Interviewer: The target is an XRE family transcriptional regulator from Flavobacteriaceae, possibly one domain of it: MNNRTLSTDSFLKFIFKLISKEYSGKTKNELENVIEDIVGTRNLVLAESFYSVTHVLNINIDVVCEKLFKDYKFNRLHSISESDNKLKNFLSPFVKGSKDIALAANIENTRFSRLIKGEFVHLYPSEVYGISKSLDIKPSQLFNYLYGDGKRPKIEI

The starting design is a 64-residue minibinder: LRRFAKTAAGLRRQARGMYERAQEFIRYYARKSRRFPGDRFYSRQLAVFRRLARLLKRPFLPDL

Predicted starting complex, target first:
Amino acid sequence: MNNRTLSTDSFLKFIFKLISKEYSGKTKNELENVIEDIVGTRNLVLAESFYSVTHVLNINIDVVCEKLFKDYKFNRLHSISESDNKLKNFLSPFVKGSKDIALAANIENTRFSRLIKGEFVHLYPSEVYGISKSLDIKPSQLFNYLYGDGKRPKIEI
Amino acid sequence: LRRFAKTAAGLRRQARGMYERAQEFIRYYARKSRRFPGDRFYSRQLAVFRRLARLLKRPFLPDL
Repeated sequence: MNNRTLSTDSFLKFIFKLISKEYSGKTKNELENVIEDIVGTRNLVLAESFYSVTHVLNINIDVVCEKLFKDYKFNRLHSISESDNKLKNFLSPFVKGSKDIALAANIENTRFSRLIKGEFVHLYPSEVYGISKSLDIKPSQLFNYLYGDGKRPKIEI
Repeated sequence: LRRFAKTAAGLRRQARGMYERAQEFIRYYARKSRRFPGDRFYSRQLAVFRRLARLLKRPFLPDL
């Protein structure tokens, strides 16, 4: 199973199950049709669409991420200053670089470089999850900053 | 649990909340659409969220 990407069908199945608990009949169908149009015809859901659907429906995106991406592989970045090796501590900025973030979040370096440059490349929800987990911030903080009105998350080393 | 959503008042409150959040995306995608007019994704998203907002303002809101 590809833990890097979330299929549109899997995402819609998850969301429609939640909608069915609260809505029925014509209203349920109309809401589902709009949600399908938000995510579009892509085979893989974009992080932006994932955020907008969960946000509009007032679904806790952190809970959704833990349900859908709990098997996503990532590494927590840690401060080297906790090491007893002074030379290693002096070099710690290199651990916190763009390359180290991409590796920890399980994103290919060339793709991560394109994402940072803003070239014609869109994030997937698992990538936002991976980056947030690698930097020990809540996915909601990063999603809200990227696609909502959230302030830039404070990243602690 | 979504216990509030199962009452008529709870459903109306939820629909009003969804309407307000849809308005946030209308503003966001309107801005993005102006900034990147060649990217049809933003204009399409704007149209879809406008449709959602209209759905949520109808006098006969979802089966309550």

How does it sit?

Designer: Two helices lie against a mostly helical surface. On the first, binder R21, E24 and F25 gather around target H55 and V56. On the second, binder V48, F49 and L52 cover a patch formed by target V34, I38 and V56, while R51 and R58 pair with target D37 and E30. All structures and binding effects here are model predictions, so experiments might show something different.

Interviewer: What does R58Y do?

Designer: It is predicted to be tolerated. Binder R58, on the second helix, forms a salt bridge with target E30 but also sits near the positive target K26. Tyrosine keeps no steady contact, so losing an attraction and a repulsion together may even out. The starting design remains the current lead.

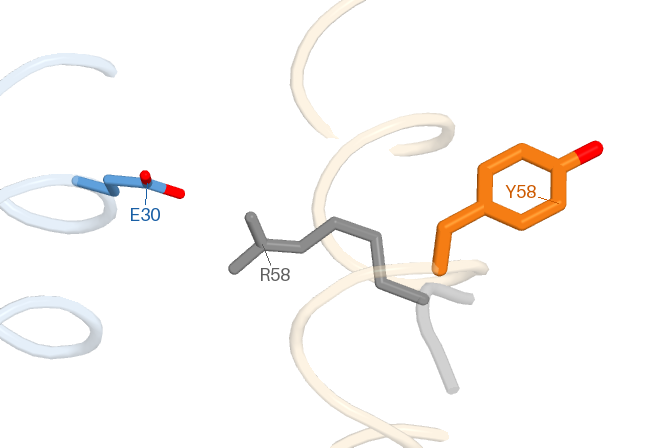
R58Y near target E30, with the old side chain gray, the new one orange and target residues blue. Dashes in these pictures mark polar contacts in a single prediction; the description keeps to bonds found in a majority of the models.

Interviewer: And Y42L?

Designer: That is expected to neither help nor hurt. The second-helix tyrosine only grazes target E48, and leucine makes no lasting contact, so the ring seems to contribute little.

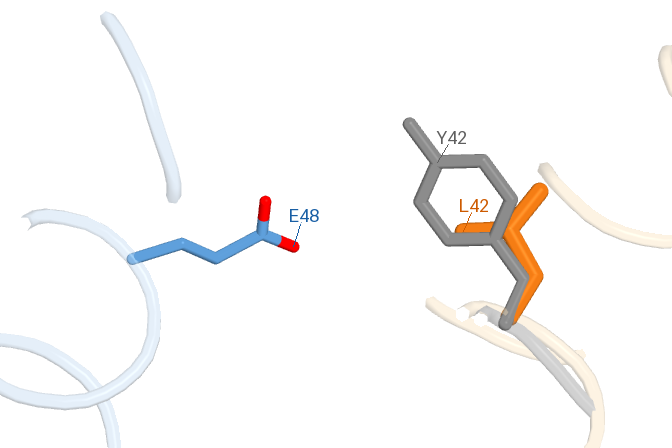
Y42L beside target E48.

Interviewer: What about P62Y?

Designer: The mutant is expected to bind about as well as the current lead. Proline in the binder's tail rests against target Y23 and T27, while tyrosine finds no steady partner. That packing appears dispensable.

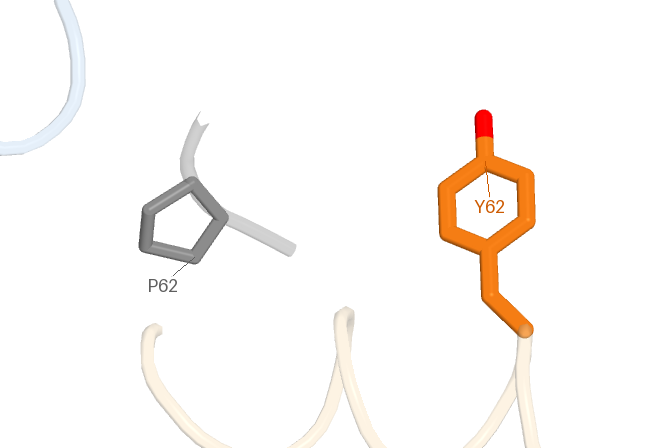
P62Y, with the old binder overlaid on the new pose and no target residue close enough to draw.

Interviewer: How does R58Q fare?

Designer: It is predicted to be tolerated, with no gain. Like tyrosine, neutral glutamine gives up both the bridge to target E30 and the closeness to target K26, which supports the idea that this arginine offers little on balance.

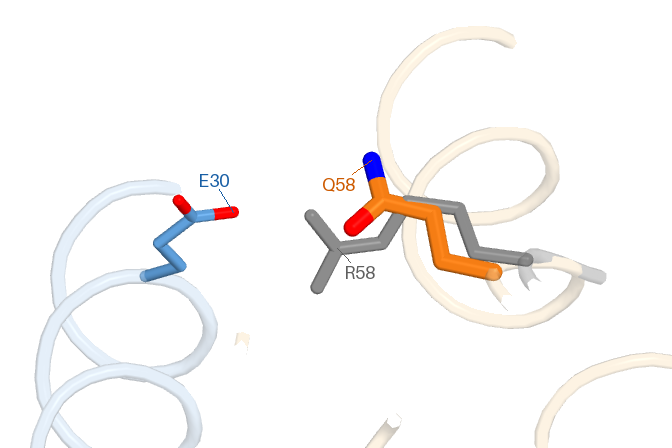
R58Q near target E30.

Interviewer: What happens with Q14M?

Designer: No real difference in binding is expected. On the first helix, glutamine's hydrogen bond to target E22 gives way to methionine packing against target E22 and Y23. The site seems to accept either a polar or a greasy contact.

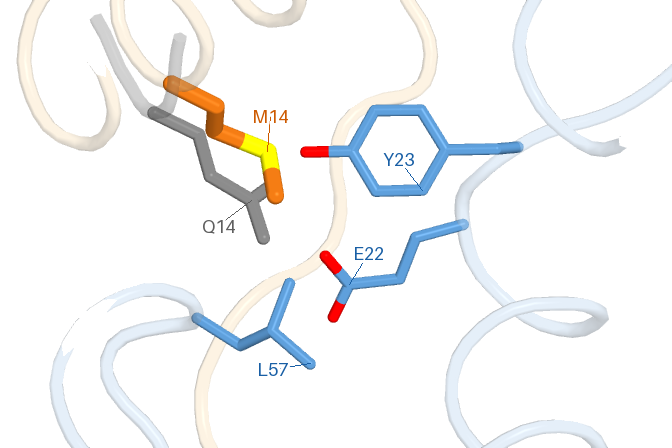
Q14M with target E22, Y23 and L57.

Interviewer: And R21E?

Designer: This change is expected to hurt. Binder R21, on the first helix, hydrogen bonds to the backbone of target H55 and V56 and lies against both and N58. Glutamate keeps the packing on H55 and V56 and bonds to H55, but it cannot donate to backbone carbonyls. Binder E24 also loses its bond to target H55, perhaps because the two acids compete.

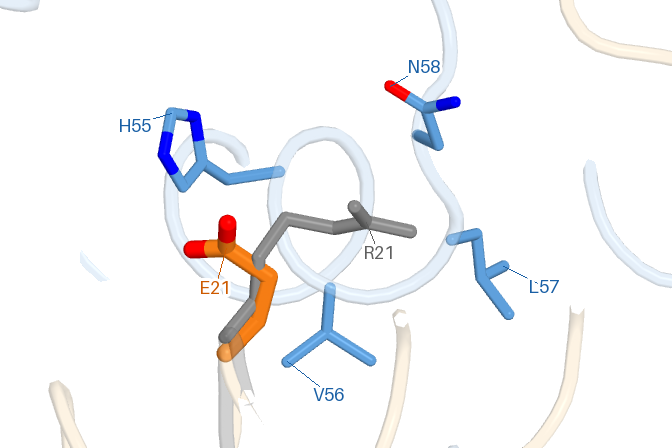
R21E with target H55, V56, L57 and N58.

Interviewer: What does L11I do?

Designer: It is predicted to be neutral. This first-helix leucine only brushes target Y23, and isoleucine has no steady contact, so there is little to lose.

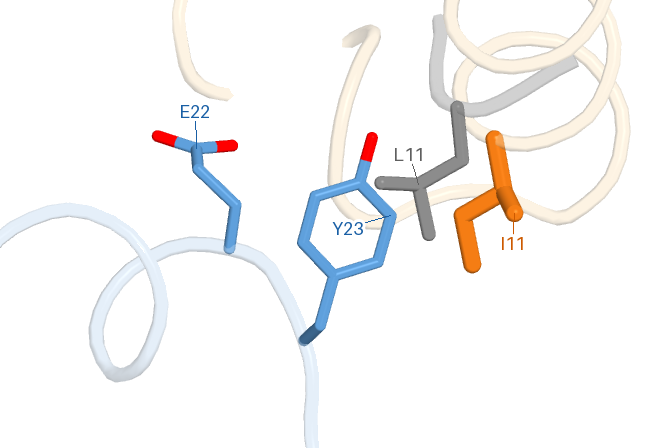
L11I near target E22 and Y23.

Interviewer: How about R21D?

Designer: The mutant is expected to be a weaker binder. Aspartate still touches target H55 and V56, but arginine's backbone hydrogen bonds are gone. Binder E24 keeps its bond this time, so disturbing it cannot explain both acidic mutants. Their shared negative charge is a likelier cause.

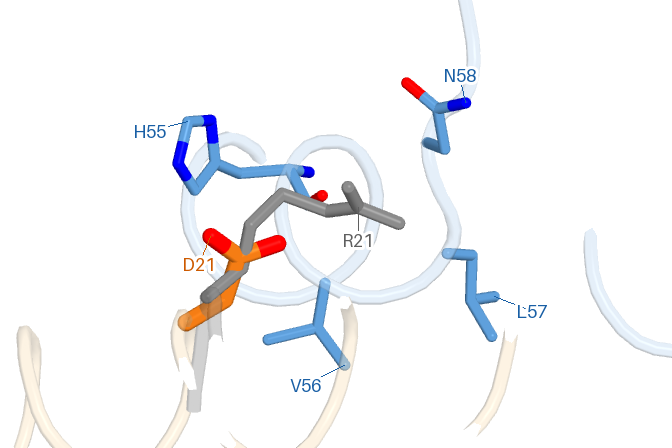
R21D with target H55, V56, L57 and N58.

Interviewer: What is the outcome for F49Y?

Designer: It is predicted to be damaging. Binder F49, on the second helix, nestles against target I38, S52 and V56. Tyrosine adds a hydrogen bond to S52 but loses the V56 contact. I infer that the hydroxyl fits poorly in this largely nonpolar spot, and the new bond does not repay that.

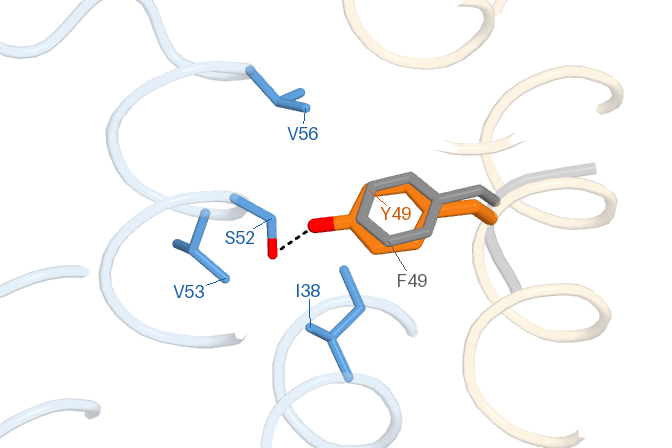
F49Y with target I38, S52, V53 and V56.

Interviewer: And F49T?

Designer: That is expected to hurt as well. Threonine makes no lasting contact with target I38, S52 or V56, probably because it is too short. Together, the two mutants suggest a need for a large, fully nonpolar side chain.

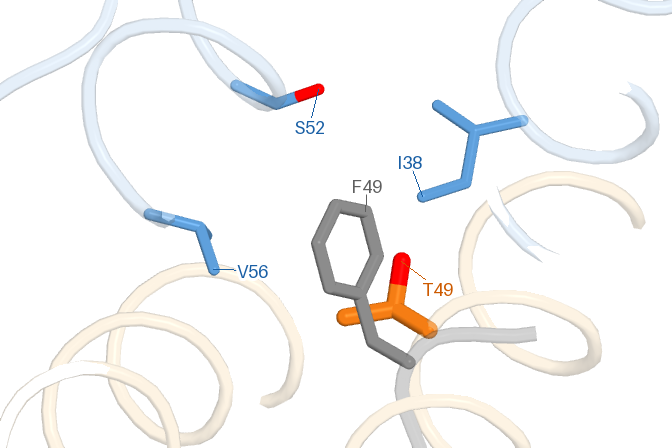
F49T with target I38, S52 and V56.

Interviewer: What about R21S?

Designer: Serine is predicted to be tolerated. It touches only target V56 and makes none of arginine's hydrogen bonds, so those appear optional. Glutamate and aspartate more plausibly suffer from their charge, perhaps through lying near backbone carbonyls and binder E24.

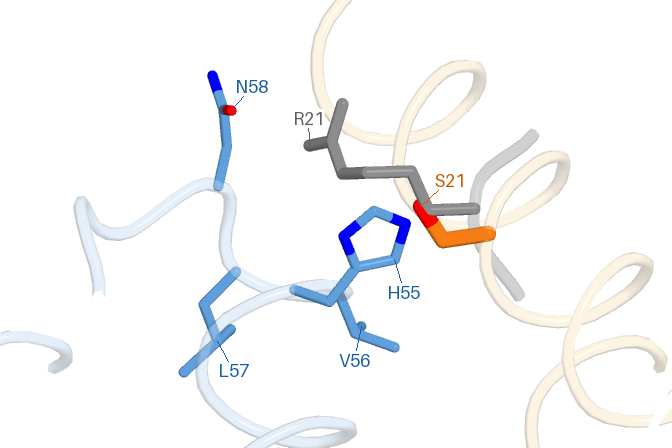
R21S with target H55, V56, L57 and N58.

Interviewer: What does A5E do?

Designer: Binding is expected to stay much the same. In the binder's opening loop, neither alanine nor glutamate holds a steady contact with the target. The current lead is still the starting design.

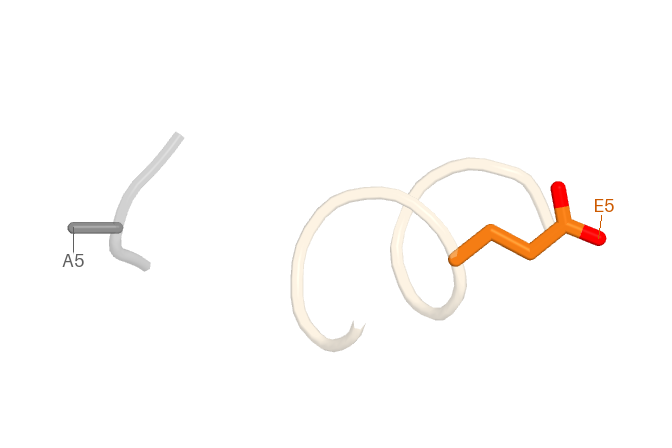
A5E, with the old binder overlaid on the new pose and no target residue close enough to draw.

Interviewer: How does Q45R fare?

Designer: It is predicted to be advantageous. Glutamine on the second helix hydrogen bonds to the backbone of target I38. Arginine keeps that bond and adds others to target S49 and S52. Its length and multiple donor groups probably let it span these oxygen atoms. This mutant becomes the current lead.

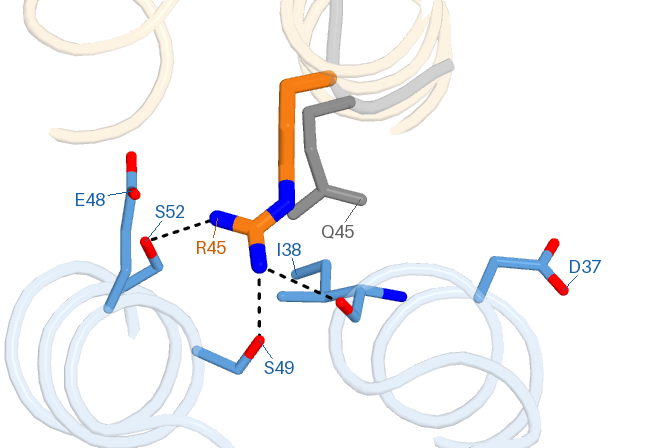
Q45R with target D37, I38, E48, S49 and S52.

Interviewer: With Q45R in place, what about E24L?

Designer: The mutant is expected to be a much weaker binder. Binder E24, on the first helix, hydrogen bonds to target H55, whereas leucine merely skims target H55 and D149. Binder R21 also loses a bond to target N58, though it regains one to the V56 backbone. The histidine seems to need a polar partner.

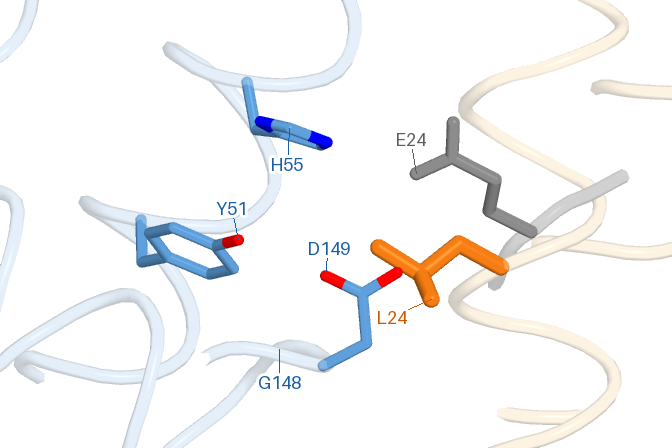
E24L with target Y51, H55, G148 and D149.

Interviewer: And R44E?

Designer: It is predicted to be damaging. Neither residue at this second-helix position has a steady target contact, so contacts don't explain the result. One possibility is that reversing the charge is unfavorable near acidic residues such as target D37.

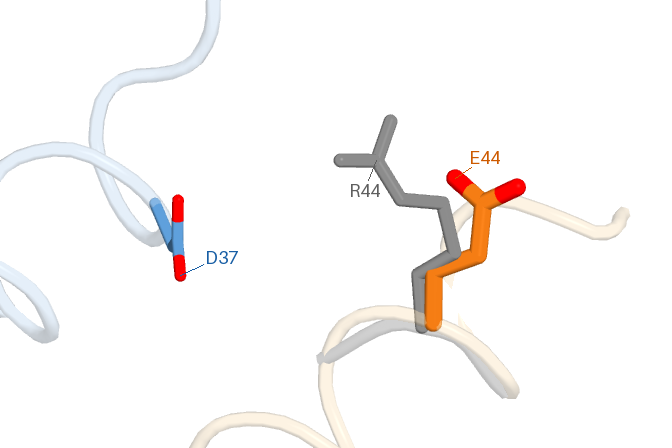
R44E near target D37.

Interviewer: What happens with P59K?

Designer: This change is expected to help. Proline, late in the second helix, has no lasting contact, while lysine lies against target T27 and forms a salt bridge with target E30. Far away, binder L1 gains packing on target F14 and V63 and a backbone hydrogen bond with target N60, so the benefit may not all be local. The current lead is now Q45R/P59K.

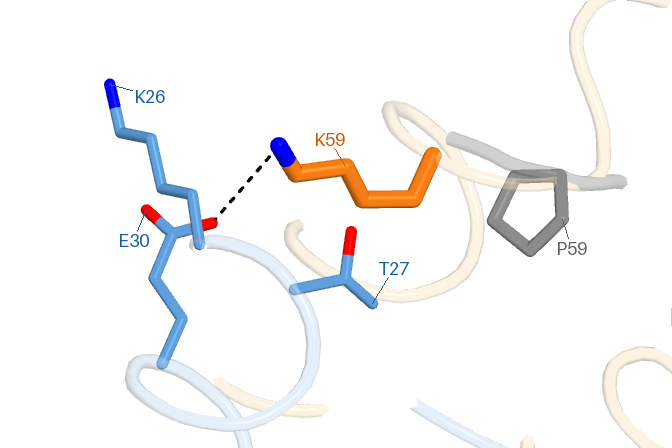
P59K with target K26, T27 and E30, the old binder overlaid on the new pose.

Interviewer: What does Y28R do on that background?

Designer: It is predicted to be tolerated, without improving on the current lead. The first-helix tyrosine now only grazes target E48 and the stretch from L146 to D149. Arginine hydrogen bonds to the backbone of target L146, Y147 and G148 and packs against Y147. Those bonds bring no evident gain, possibly because water serves those groups about as well.

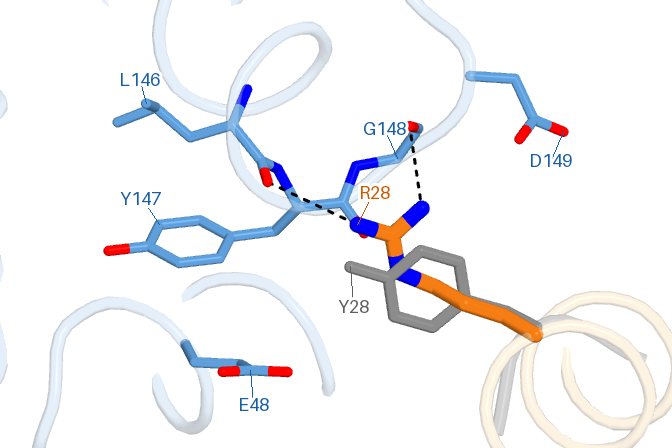
Y28R with target E48, L146, Y147, G148 and D149.

Interviewer: How about V48L?

Designer: It is expected to make little difference. Both side chains reach from the second helix to target D37 and I38, so the extra carbon seems to fit without adding much. The valine stays.

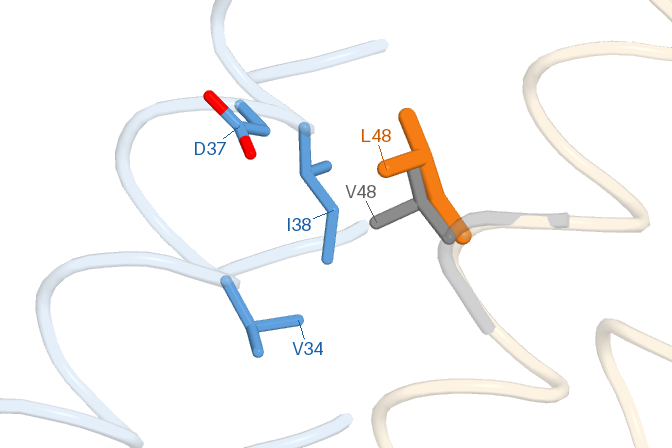
V48L with target V34, D37 and I38.

Interviewer: And L1M?

Designer: The mutant is expected to be neither a stronger nor a weaker binder. Leucine at the binder's tip packs among target F14, L18, I59, V63, V64 and K67 and makes a backbone bond with target N60. Methionine touches that area only lightly, and binder R2, F4 and L11 lose contacts too. That suggests this end contributes less than its snug fit implies.

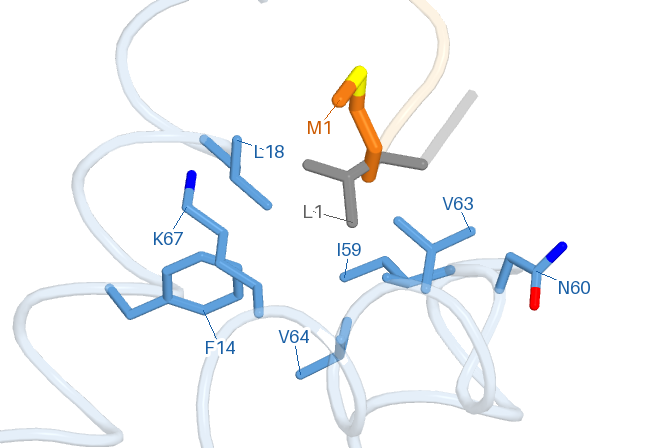
L1M with target F14, L18, I59, N60, V63, V64 and K67.

Interviewer: Which design comes out best overall?

Designer: Q45R/P59K, which is expected to be a far stronger binder than the starting design and has a confidently predicted interface. Its sequence is: LRRFAKTAAGLRRQARGMYERAQEFIRYYARKSRRFPGDRFYSRRLAVFRRLARLLKRKFLPDL

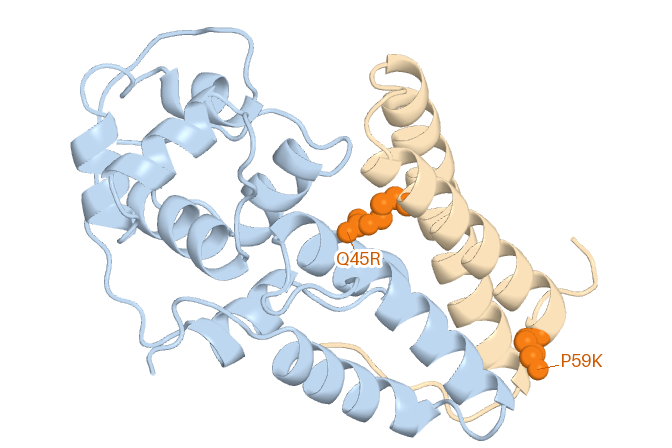
The final complex, with the target pale blue, the binder pale orange and the Q45R/P59K side chains as orange spheres.

Interviewer: So what does this target want from a binder?

Designer: The predictions favor a nonpolar center with well-placed polar groups around it. Binder position 49 does best with phenylalanine against target I38, S52 and V56. Binder F25 and L52 pack around the same V56, though no mutant tests them. At the margins, the predictions favor glutamate at binder position 24 for target H55, arginine at 45 for the target's I38 backbone, S49 and S52, and lysine at 59 for target T27 and E30.

They argue against leucine at binder position 24, tyrosine or threonine at 49, and acidic side chains at 21 or 44. Binder positions 1, 5, 11, 14, 28, 42, 48, 58 and 62 accept the substitutions tried. An added hydrogen bond alone does not ensure better predicted binding: tyrosine at 49 gains one while giving up packing, whereas arginine at 45 adds to the bond already there.